# Side-chain swaps in a nanobody designed against a Kingella kingae protein

The target was the DUF6314 domain-containing protein of Kingella kingae.

Target sequence: MCRLLLNQKTIMQTPLKNLWTALSQIQSVQFTAQQSNQTSHGTGTIQVQCNTAEQWIDFHETLIRNQKQRAFDIKRWQFAADHVAFCRYRNGEYESIFRFAYGEQGWQMQQEYWCEPDCYRGELQQQGDSIHLRVQIAGKNKAQIVDYVYTA

Starting nanobody, numbered sequentially along the chain: QVQLVESGGGLAQAGGSLRLSCAASGRTSLIALIAWFRQPPGKEREFVAAGFRRGVYMYYADSVKGRFTISRDNAKNTVYLQMNSLKPEDTAVYYCAATVNLGRDSDPDYKYWGQGTQVTVSS

Co-folded model of the target and the binder:
């Protein structure tokens, strides 16, 4: 299915190989979004698509927010030997918004984004077969925190 | 810019089948998702089904689940809606629509629309 090539297994750091395997098995998501003074909850189905040669995993997300409101999203996880970039899909292109590398305290965002108008921060944690991702968005007139729990 | 053209509409009897086509041309690489909508006589336009341009997962309105199937032929830049077990309630003008942007907060803003094709199901 989404199996890494042999040379990729040799070059890629072990936490990244473990993350690749976990992400490739994801089937669903639950999320909570906090914006201004409002909280919303959603669930969804994740279709995983992989390209081992280009080292990416795409999540095609079909979502239901607040039990009634449908939505769709695409996210890309772009792998390198020592980091993974989290990307959004906009206007036909994948845009990297933050990178994660594995260090002494687990997954760590590689750099602070300075943003105009919106800034993005991310926190990533692998808990067994679950992937937890927090995305913080700080913009001109908005602040949003989204907590995703991806499961196999 | 993207152009969408529907075809395949027509008359069917209840229990019958029709297949609609949505041919895309122009800058089709911009498309993230294509959806089918329908507008029954005297009613507002409603969502029918959607599929990602690159994915195989399809999302269906409850009223058509198990009866309608969306599919695509990427070589022809064409999306299909196979409609089986048709009911008189399926009578509507059917539209395909495309969006270039997605997000979890709301249904997409469908920027491109076809002209529509009439489907009429008699009892």
């Amino acid at each position: 299915m989404c199996r890494l090539l042999l040379n990729q297994k040799t070059i890629m750091q072990t936490p990244l190989k473990n993350l690749w395997t976990a992400l490739s098995q994801i089937q669903s998501v639950q999320f909570t979004a906090q914006q201004s003074n409002q909280t919303s909850h959603g669930t969804g189905t994740i279709q995983v698509q992989c390209n081992t040669a280009e080292q990416w995993i795409d999540f095609h997300e079909t979502l239901i927010r607040n039990q009634k409101q449908r939505a769709f999203d695409i996210k890309r996880w772009q792998f390198a030997a020592d980091h993974v970039a989290f990307c959004r899909y906009r206007n036909g292109e994948y845009e990297s918004i933050f990178r994660f590398a594995y260090g002494e305290q687990g997954w760590q965002m590689q750099q602070e984004y300075w943003c105009e108008p919106d800034c993005y921060r991310g926190e990533l944690q692998q808990q067994g077969d679950s992937i937890h991702l927090r995305v913080q968005i700080a913009g001109k007139n908005k602040a949003q925190i989204v907590d995703y729990v991806y499961t196999a | 810019q993207v152009q969408l053209v529907e075809s395949g509409g027509g008359l069917a009897q209840a229990g019958g089948s029709l297949r609609l086509s949505c041919a895309a041309s122009g800058r089709t690489s911009l498309i993230a998702l294509i959806a089918w909508f329908r507008q029954p006589p005297g009613k507002e336009r409603e969502f029918v089904a959607a599929g990602f341009r690159r994915g195989v997962y399809m999302y269906y309105a409850d009223s058509v689940k198990g009866r309608f199937t969306i599919s695509r032929d990427n070589a022809k830049n064409t999306v299909y809606l196979q409609m089986n077990s048709l009911k008189p309630e399926d009578t509507a003008v059917y539209y395909c629509a495309a969006t270039v942007n997605l997000g979890r907060d709301s249904d997409p803003d469908y920027k491109y629309w076809g002209q529509g094709t009439q489907v009429t199901v008699s009892s």

None of these binders was made or assayed, and all structures and binding outcomes are predictions.

Step 1. The S29F variant was predicted to be a much weaker binder than the starting design, which served as the first reference. In CDR1, S29 had only grazed target Y89 and G92, and with phenylalanine there the nanobody could not be placed reliably. Such marginal contacts did not explain the size of the loss, although a large ring may have disturbed the loop itself.

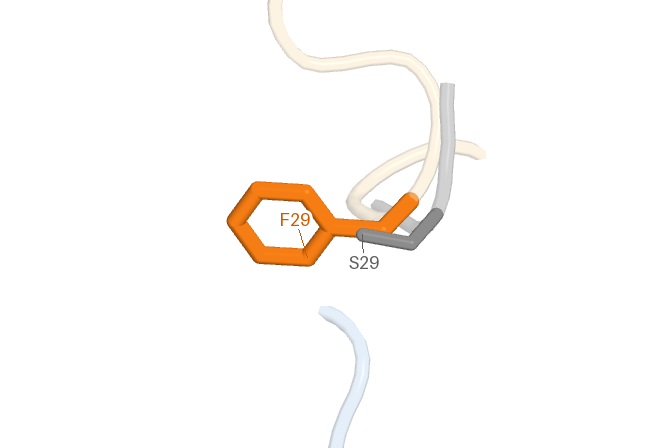
Binder swap S29F, with the old side chain in gray and the new in orange; target residues, blue in the close-ups, are too distant to appear here. Each close-up shows one of several predicted models, with close polar atoms joined by dashes; only those that persist from model to model count as bonds in the text.

Step 2. The V56T swap in CDR2 spared predicted affinity, and the reference was kept. V56 had rested against target Q47 and shared a backbone hydrogen bond with it. Threonine, which is branched like valine, preserved that bond and replaced the packing with a further hydrogen bond, apparently an even exchange.

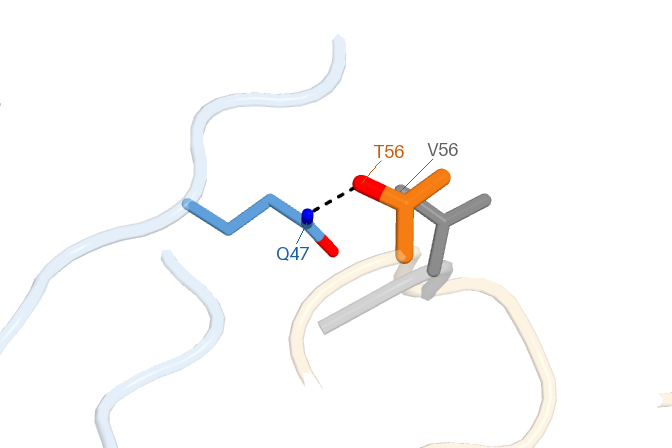
Binder swap V56T beside target Q47.

Step 3. For G55R with D107E, the prediction was a severe weakening of affinity. In CDR3, D107 had held target R70 through packing, a salt bridge and a main-chain hydrogen bond, whereas the longer glutamate only lay against target R65. In CDR2, G55 had made little contact; arginine packed and hydrogen-bonded with target Y94 but approached the like charge of target R76. Binder Y57 also lost its hold on target Q47 and T62. Either swap could have been responsible.

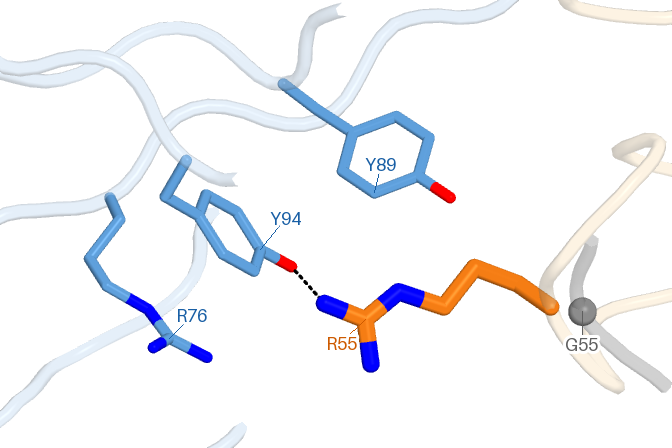
Binder swap G55R near target R76, Y89 and Y94, with the old binder laid onto the new pose.

Step 4. The S106D variant was modelled as a far poorer binder than the reference. S106, in CDR3, had brushed target R70 and A71, and the variant had no dependable binding geometry. An extra carboxylate between binder D105 and D107 may have strained an already acidic loop.

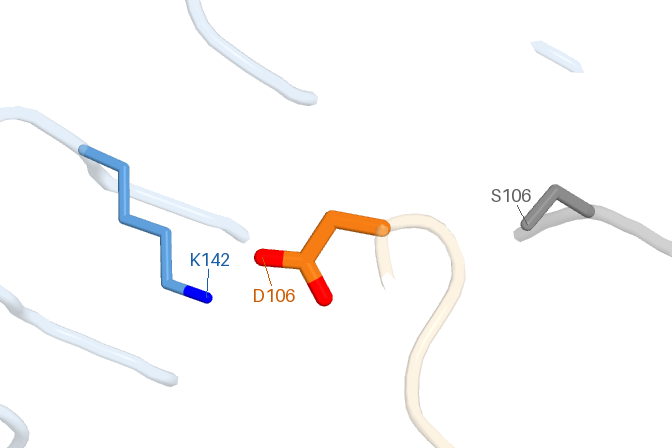
Binder swap S106D near target K142, overlaid on the earlier pose.

Step 5. The paired CDR2 swaps F52Y and Y59H severely compromised predicted affinity. F52 had packed against target H60, F72 and I74, and Y59 against target T62, R70 and F72. No credible complex emerged for the variant. Both swaps brought more polar rings to a partly hydrophobic surface, a plausible cost that could not be divided between them.

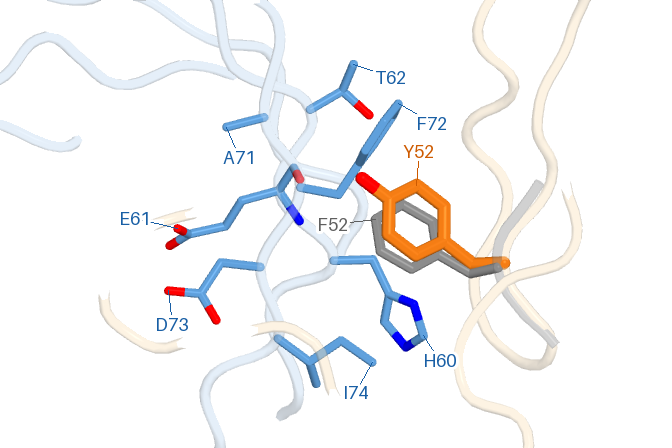
Binder swap F52Y among target residues including H60, F72 and I74, overlaid on the earlier pose.

Step 6. With V56L, computed affinity weakened. Leucine retained the backbone hydrogen bond to target Q47 but lost the packing that valine had supplied. Since threonine had been tolerated, a compact side chain probably suited this spot better than a longer one.

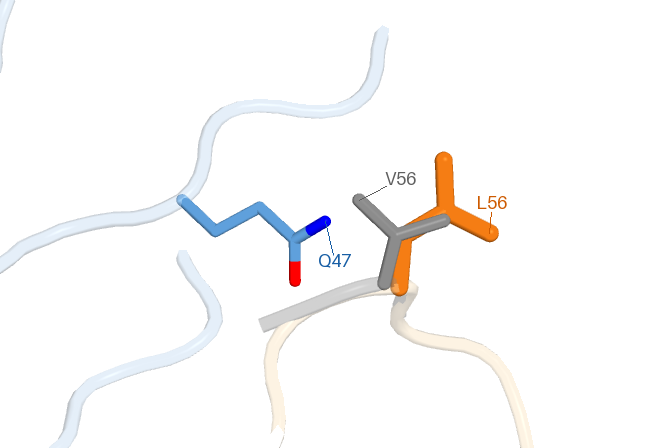
Binder swap V56L beside target Q47.

Step 7. The variant carrying F52M and S106N was predicted to bind much more weakly than the reference. It gave up the ring that had lain against target H60, F72 and I74, and altered a CDR3 serine at the edge of the interface. Its placement was too uncertain to yield new contacts, and neither swap could be singled out.

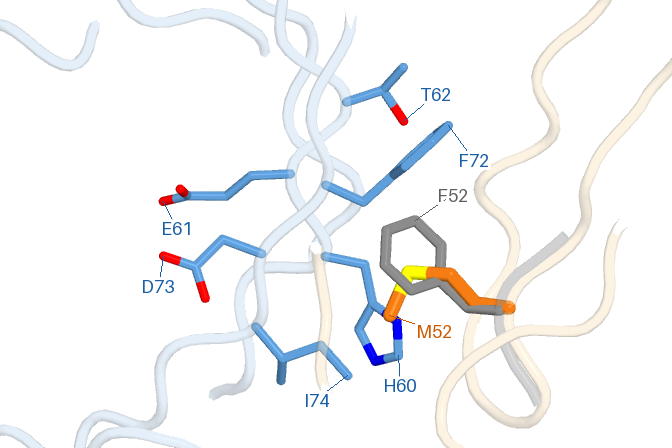
Binder swap F52M near target H60, F72, I74 and their neighbours, overlaid on the earlier pose.

Step 8. The CDR1 swaps S29G and L33T together sharply reduced modelled affinity. L33 had leaned on target F72, while S29 had scarcely met the target, and the variant found no well-defined position. A shorter, polar residue may have covered the ring poorly, or glycine may have loosened the loop.

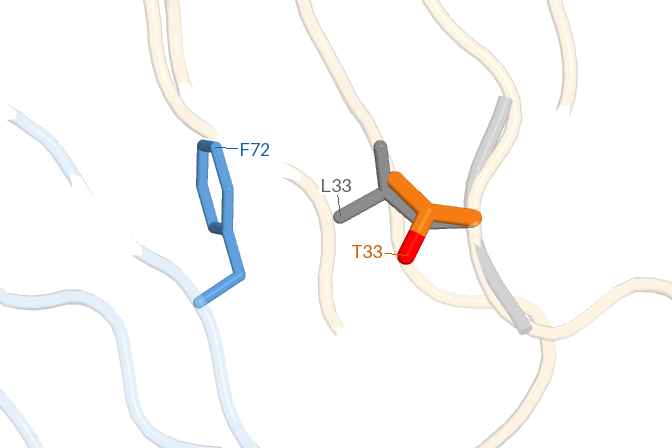
Binder swap L33T beside target F72, overlaid on the earlier pose.

Step 9. For R104S with D105T, predicted affinity improved, and this variant became the reference. In CDR3, R104 had stretched across target F31, V146 and Y148, hydrogen-bonding to Q144 and Y148. Serine still engaged target Y148 and added a backbone hydrogen bond to D73. Threonine kept the aspartate's backbone bond to target R65, packed against A33 and V146, and took over the bond to Q144. Binder D107 gained a salt bridge to target R65 while losing its packing and main-chain bond with R70, and binder Y57 lost its backbone bond to target Q47. Small neutral residues may have suited this largely nonpolar patch better than charged ones, though the gain belonged to the pair.

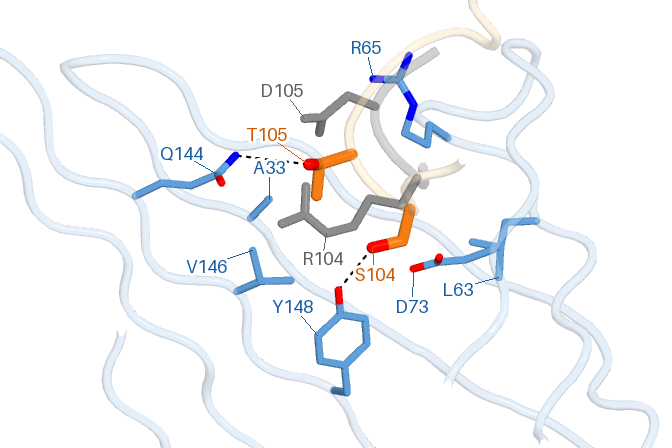
Binder swaps R104S and D105T with target A33, L63, R65, D73, Q144, V146 and Y148.

Step 10. The variant combining G55Y and N101E was computed to be a far weaker binder than the new reference. N101, in CDR3, had packed against target R90 and hydrogen-bonded to the backbone of N91, while G55 had skimmed target Q49 and H60. No trustworthy arrangement was obtained. Tyrosine may have crowded CDR2, or glutamate, whose side chain cannot ordinarily donate a hydrogen bond, may have been a poor substitute for the amide.

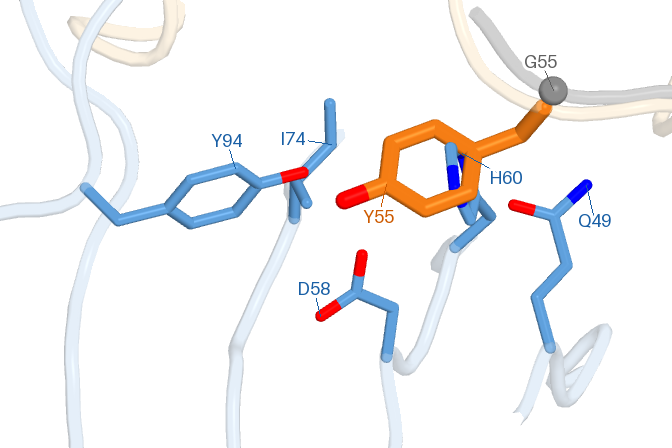
Binder swap G55Y near target Q49, D58, H60, I74 and Y94, overlaid on the earlier pose.

Step 11. The G103V swap greatly compromised expected affinity. G103 had joined the CDR3 main chain to that of target F72 through a hydrogen bond, and the valine variant could not be positioned with confidence. So close an approach probably depended on the small size or conformational freedom of glycine.

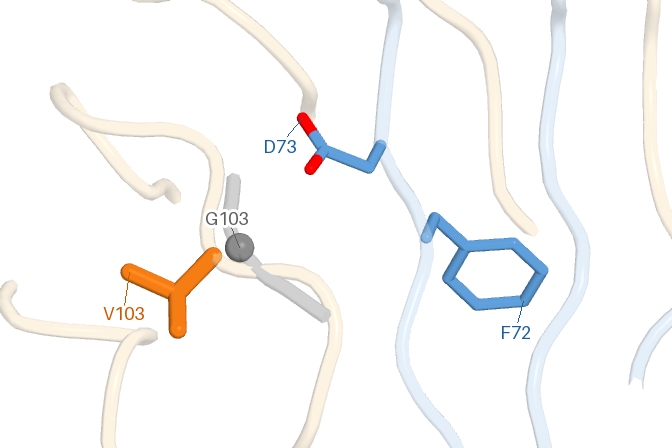
Binder swap G103V beside target F72 and D73.

Step 12. With Y57I in CDR2, predicted affinity stayed about as it was, and the swap was not retained. Tyrosine had covered target Q47 and T62, whereas isoleucine reached only Q47. A new hydrogen bond between binder R53 and target Y89 may have offset the loss.

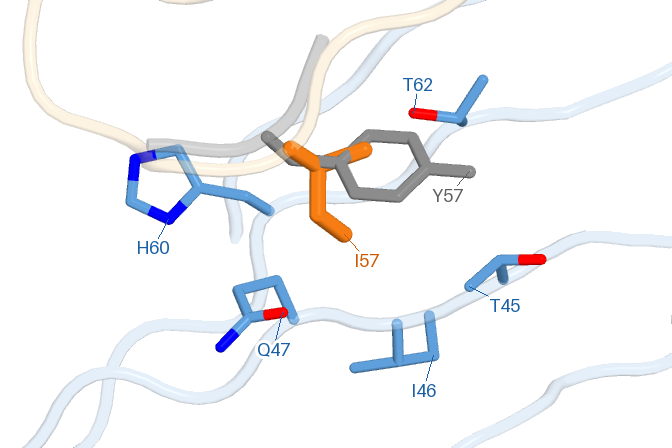
Binder swap Y57I with target T45, I46, Q47, H60 and T62.

Step 13. The S104H variant was predicted to be a much weaker binder than the reference. Like serine, histidine packed and hydrogen-bonded with target Y148, and it also reached F31, L63 and V146. Its backbone bond, however, moved from target D73 to R65, and binder P108 came away from target F72. The contacts did not readily explain so large a decline, since local packing had become more extensive.

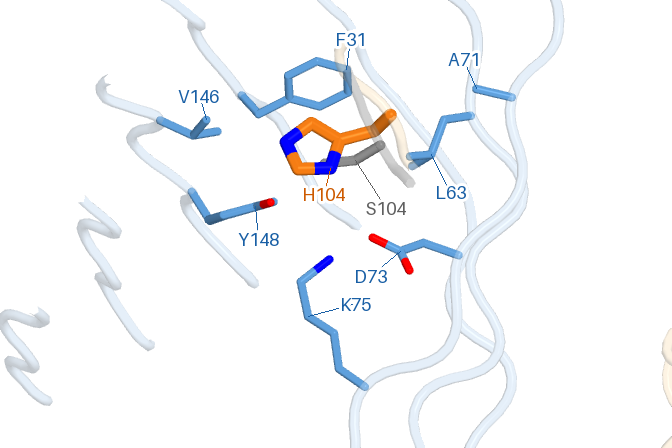
Binder swap S104H among target residues including F31, L63, D73, V146 and Y148.

Step 14. The T105Y swap lowered modelled affinity. Tyrosine kept the backbone bond to target R65 and lay against I137, Q144 and V146, but gave up threonine's contact with A33 and its hydrogen bond to Q144. Binder N101 also lost its bond to target N91. New contacts from binder R53 and R54 to target Y89, and from binder S104 to target E61, apparently did not compensate.

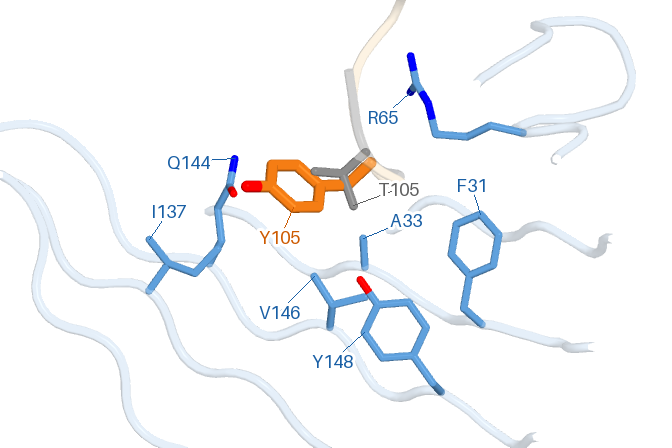
Binder swap T105Y among target residues including A33, R65, I137, Q144 and V146.

Step 15. For L33F in CDR1, the prediction was improved affinity, and the swap joined R104S and D105T in the reference. Leucine had met only target F72, whereas phenylalanine spanned F72, D73 and I74. The nanobody shifted, bringing its F52 and R54 against target Y89 and its V100 against target N91. In exchange, binder F47, F52 and Y59 parted from target R70, F72 and T62, respectively. The broader ring probably covered this hydrophobic stretch of strand more fully, although the repositioning may also have contributed.

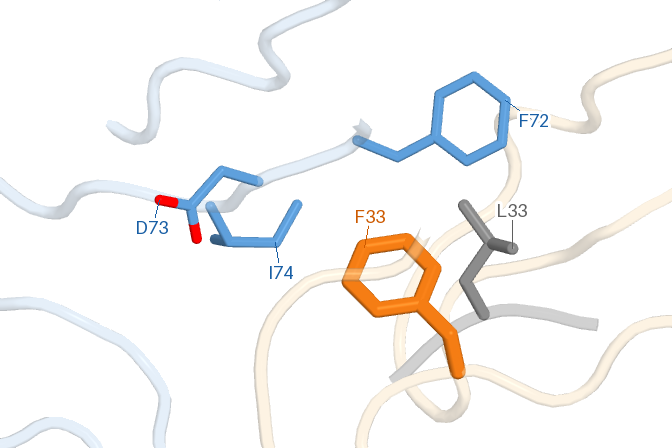
Binder swap L33F with target F72, D73 and I74.

Step 16. The variant bearing L30S and S104M was expected to bind far more weakly than the reference. In CDR1, serine preserved leucine's packing against target N91 and its main-chain bond to G92. S104 by now only skirted target R70, A71 and F72, and methionine settled against Q69 and A71. Binder A50 and V100, however, lost contact with target F72 and N91, respectively. These indirect losses may have mattered, but could not be traced to either swap.

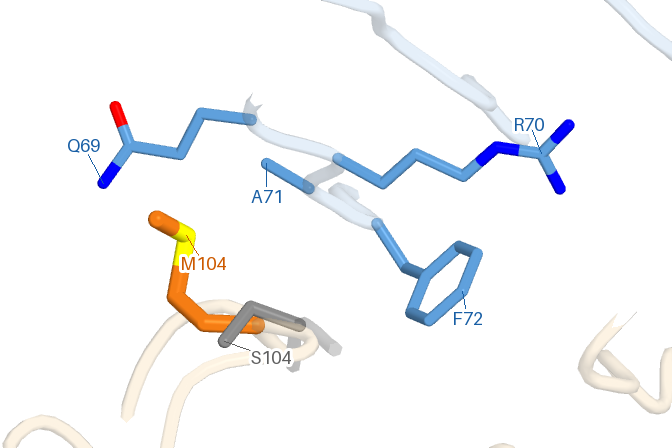
Binder swap S104M with target Q69, R70, A71 and F72.

Step 17. The CDR2 swaps V56G and Y57F boosted predicted affinity, and both entered the reference. V56 had been left without a stable target contact, and glycine made only glancing ones. Y57 had packed against target Q47 and H60, whereas phenylalanine lay against H60 and F72. Binder R54 gained packing with target Y94, and binder D109 a salt bridge with target R65, while binder F52 left target H60. A more flexible loop may have let the less polar ring reach target F72, but neither swap was examined alone.

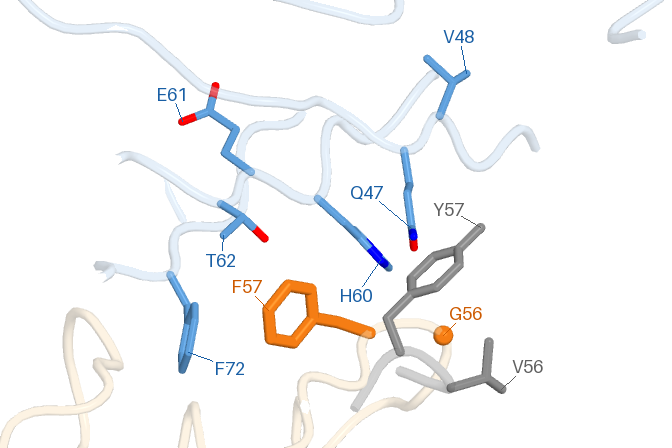
Binder swaps V56G and Y57F with target Q47, V48, H60, E61, T62 and F72.

Step 18. With F52M and R53L in CDR2, computed affinity was essentially unchanged, and the reference stood. Methionine reproduced the ring's packing against target I74 and Y89, while leucine gave up only arginine's faint contact with Y89. Binder F57 gained target I74, but binder L30, F33 and R54 lost packing with target N91, D73 and Y89, respectively. The contrast with step 7 cast suspicion on S106N, although the surrounding sequence and the pose had changed in between.

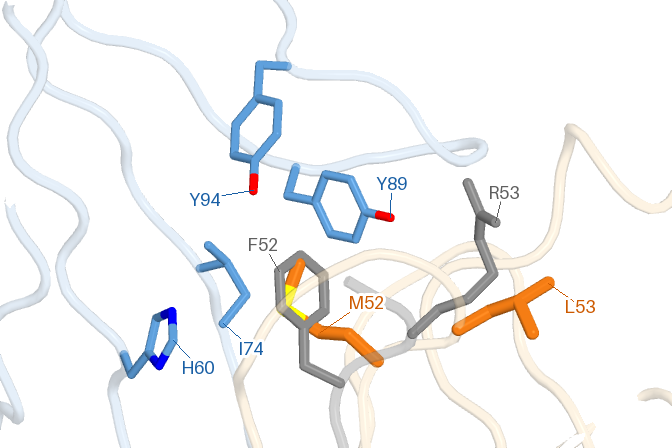
Binder swaps F52M and R53L with target H60, I74, Y89 and Y94.

The best design overall was that of step 17, which carried L33F, V56G, Y57F, R104S and D105T. It was predicted to bind far better than the starting nanobody, and its interface was modelled with confidence.

Final sequence: QVQLVESGGGLAQAGGSLRLSCAASGRTSLIAFIAWFRQPPGKEREFVAAGFRRGGFMYYADSVKGRFTISRDNAKNTVYLQMNSLKPEDTAVYYCAATVNLGSTSDPDYKYWGQGTQVTVSS

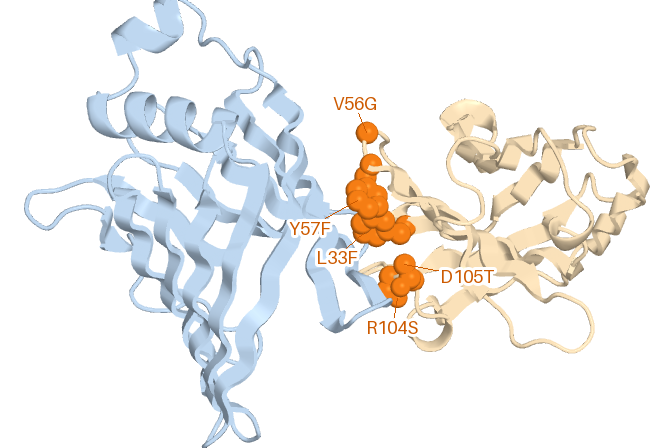
The whole final complex, with the target in pale blue, the binder in pale orange and the side chains that differ from the start as orange spheres.

Taken together, the predictions favored hydrophobic, largely aromatic cover for target F72 and I74. Binder F33, F47, A50, F57 and Y59 gathered around target F72, and phenylalanine at position 33 was the only swap to yield a predicted gain by itself. Binder position 52 bridged target I74 and Y89 with a nonpolar side chain, for which methionine appeared to serve as well as phenylalanine in the final pose. Alongside, binder L30, A32, R54, V100, N101 and L102 engaged the target segment from Y89 to Y94.

In CDR3, the predictions favored small residues and close main-chain pairing: glycine at 103 against target F72, and serine with threonine at 104 and 105, the latter ultimately bonded to the backbone of target R70. An acidic binder residue, finally D109, paired with target R65. They disfavored bulkier replacements for binder S29, G103, S104 and T105, as well as leucine at 56 and aspartate at 106. Combinations that made binder positions 33, 52 or 59 more polar also fared badly. Sparse contact did not make a position safe to change, and a larger side chain that touched more of the target often lowered predicted affinity.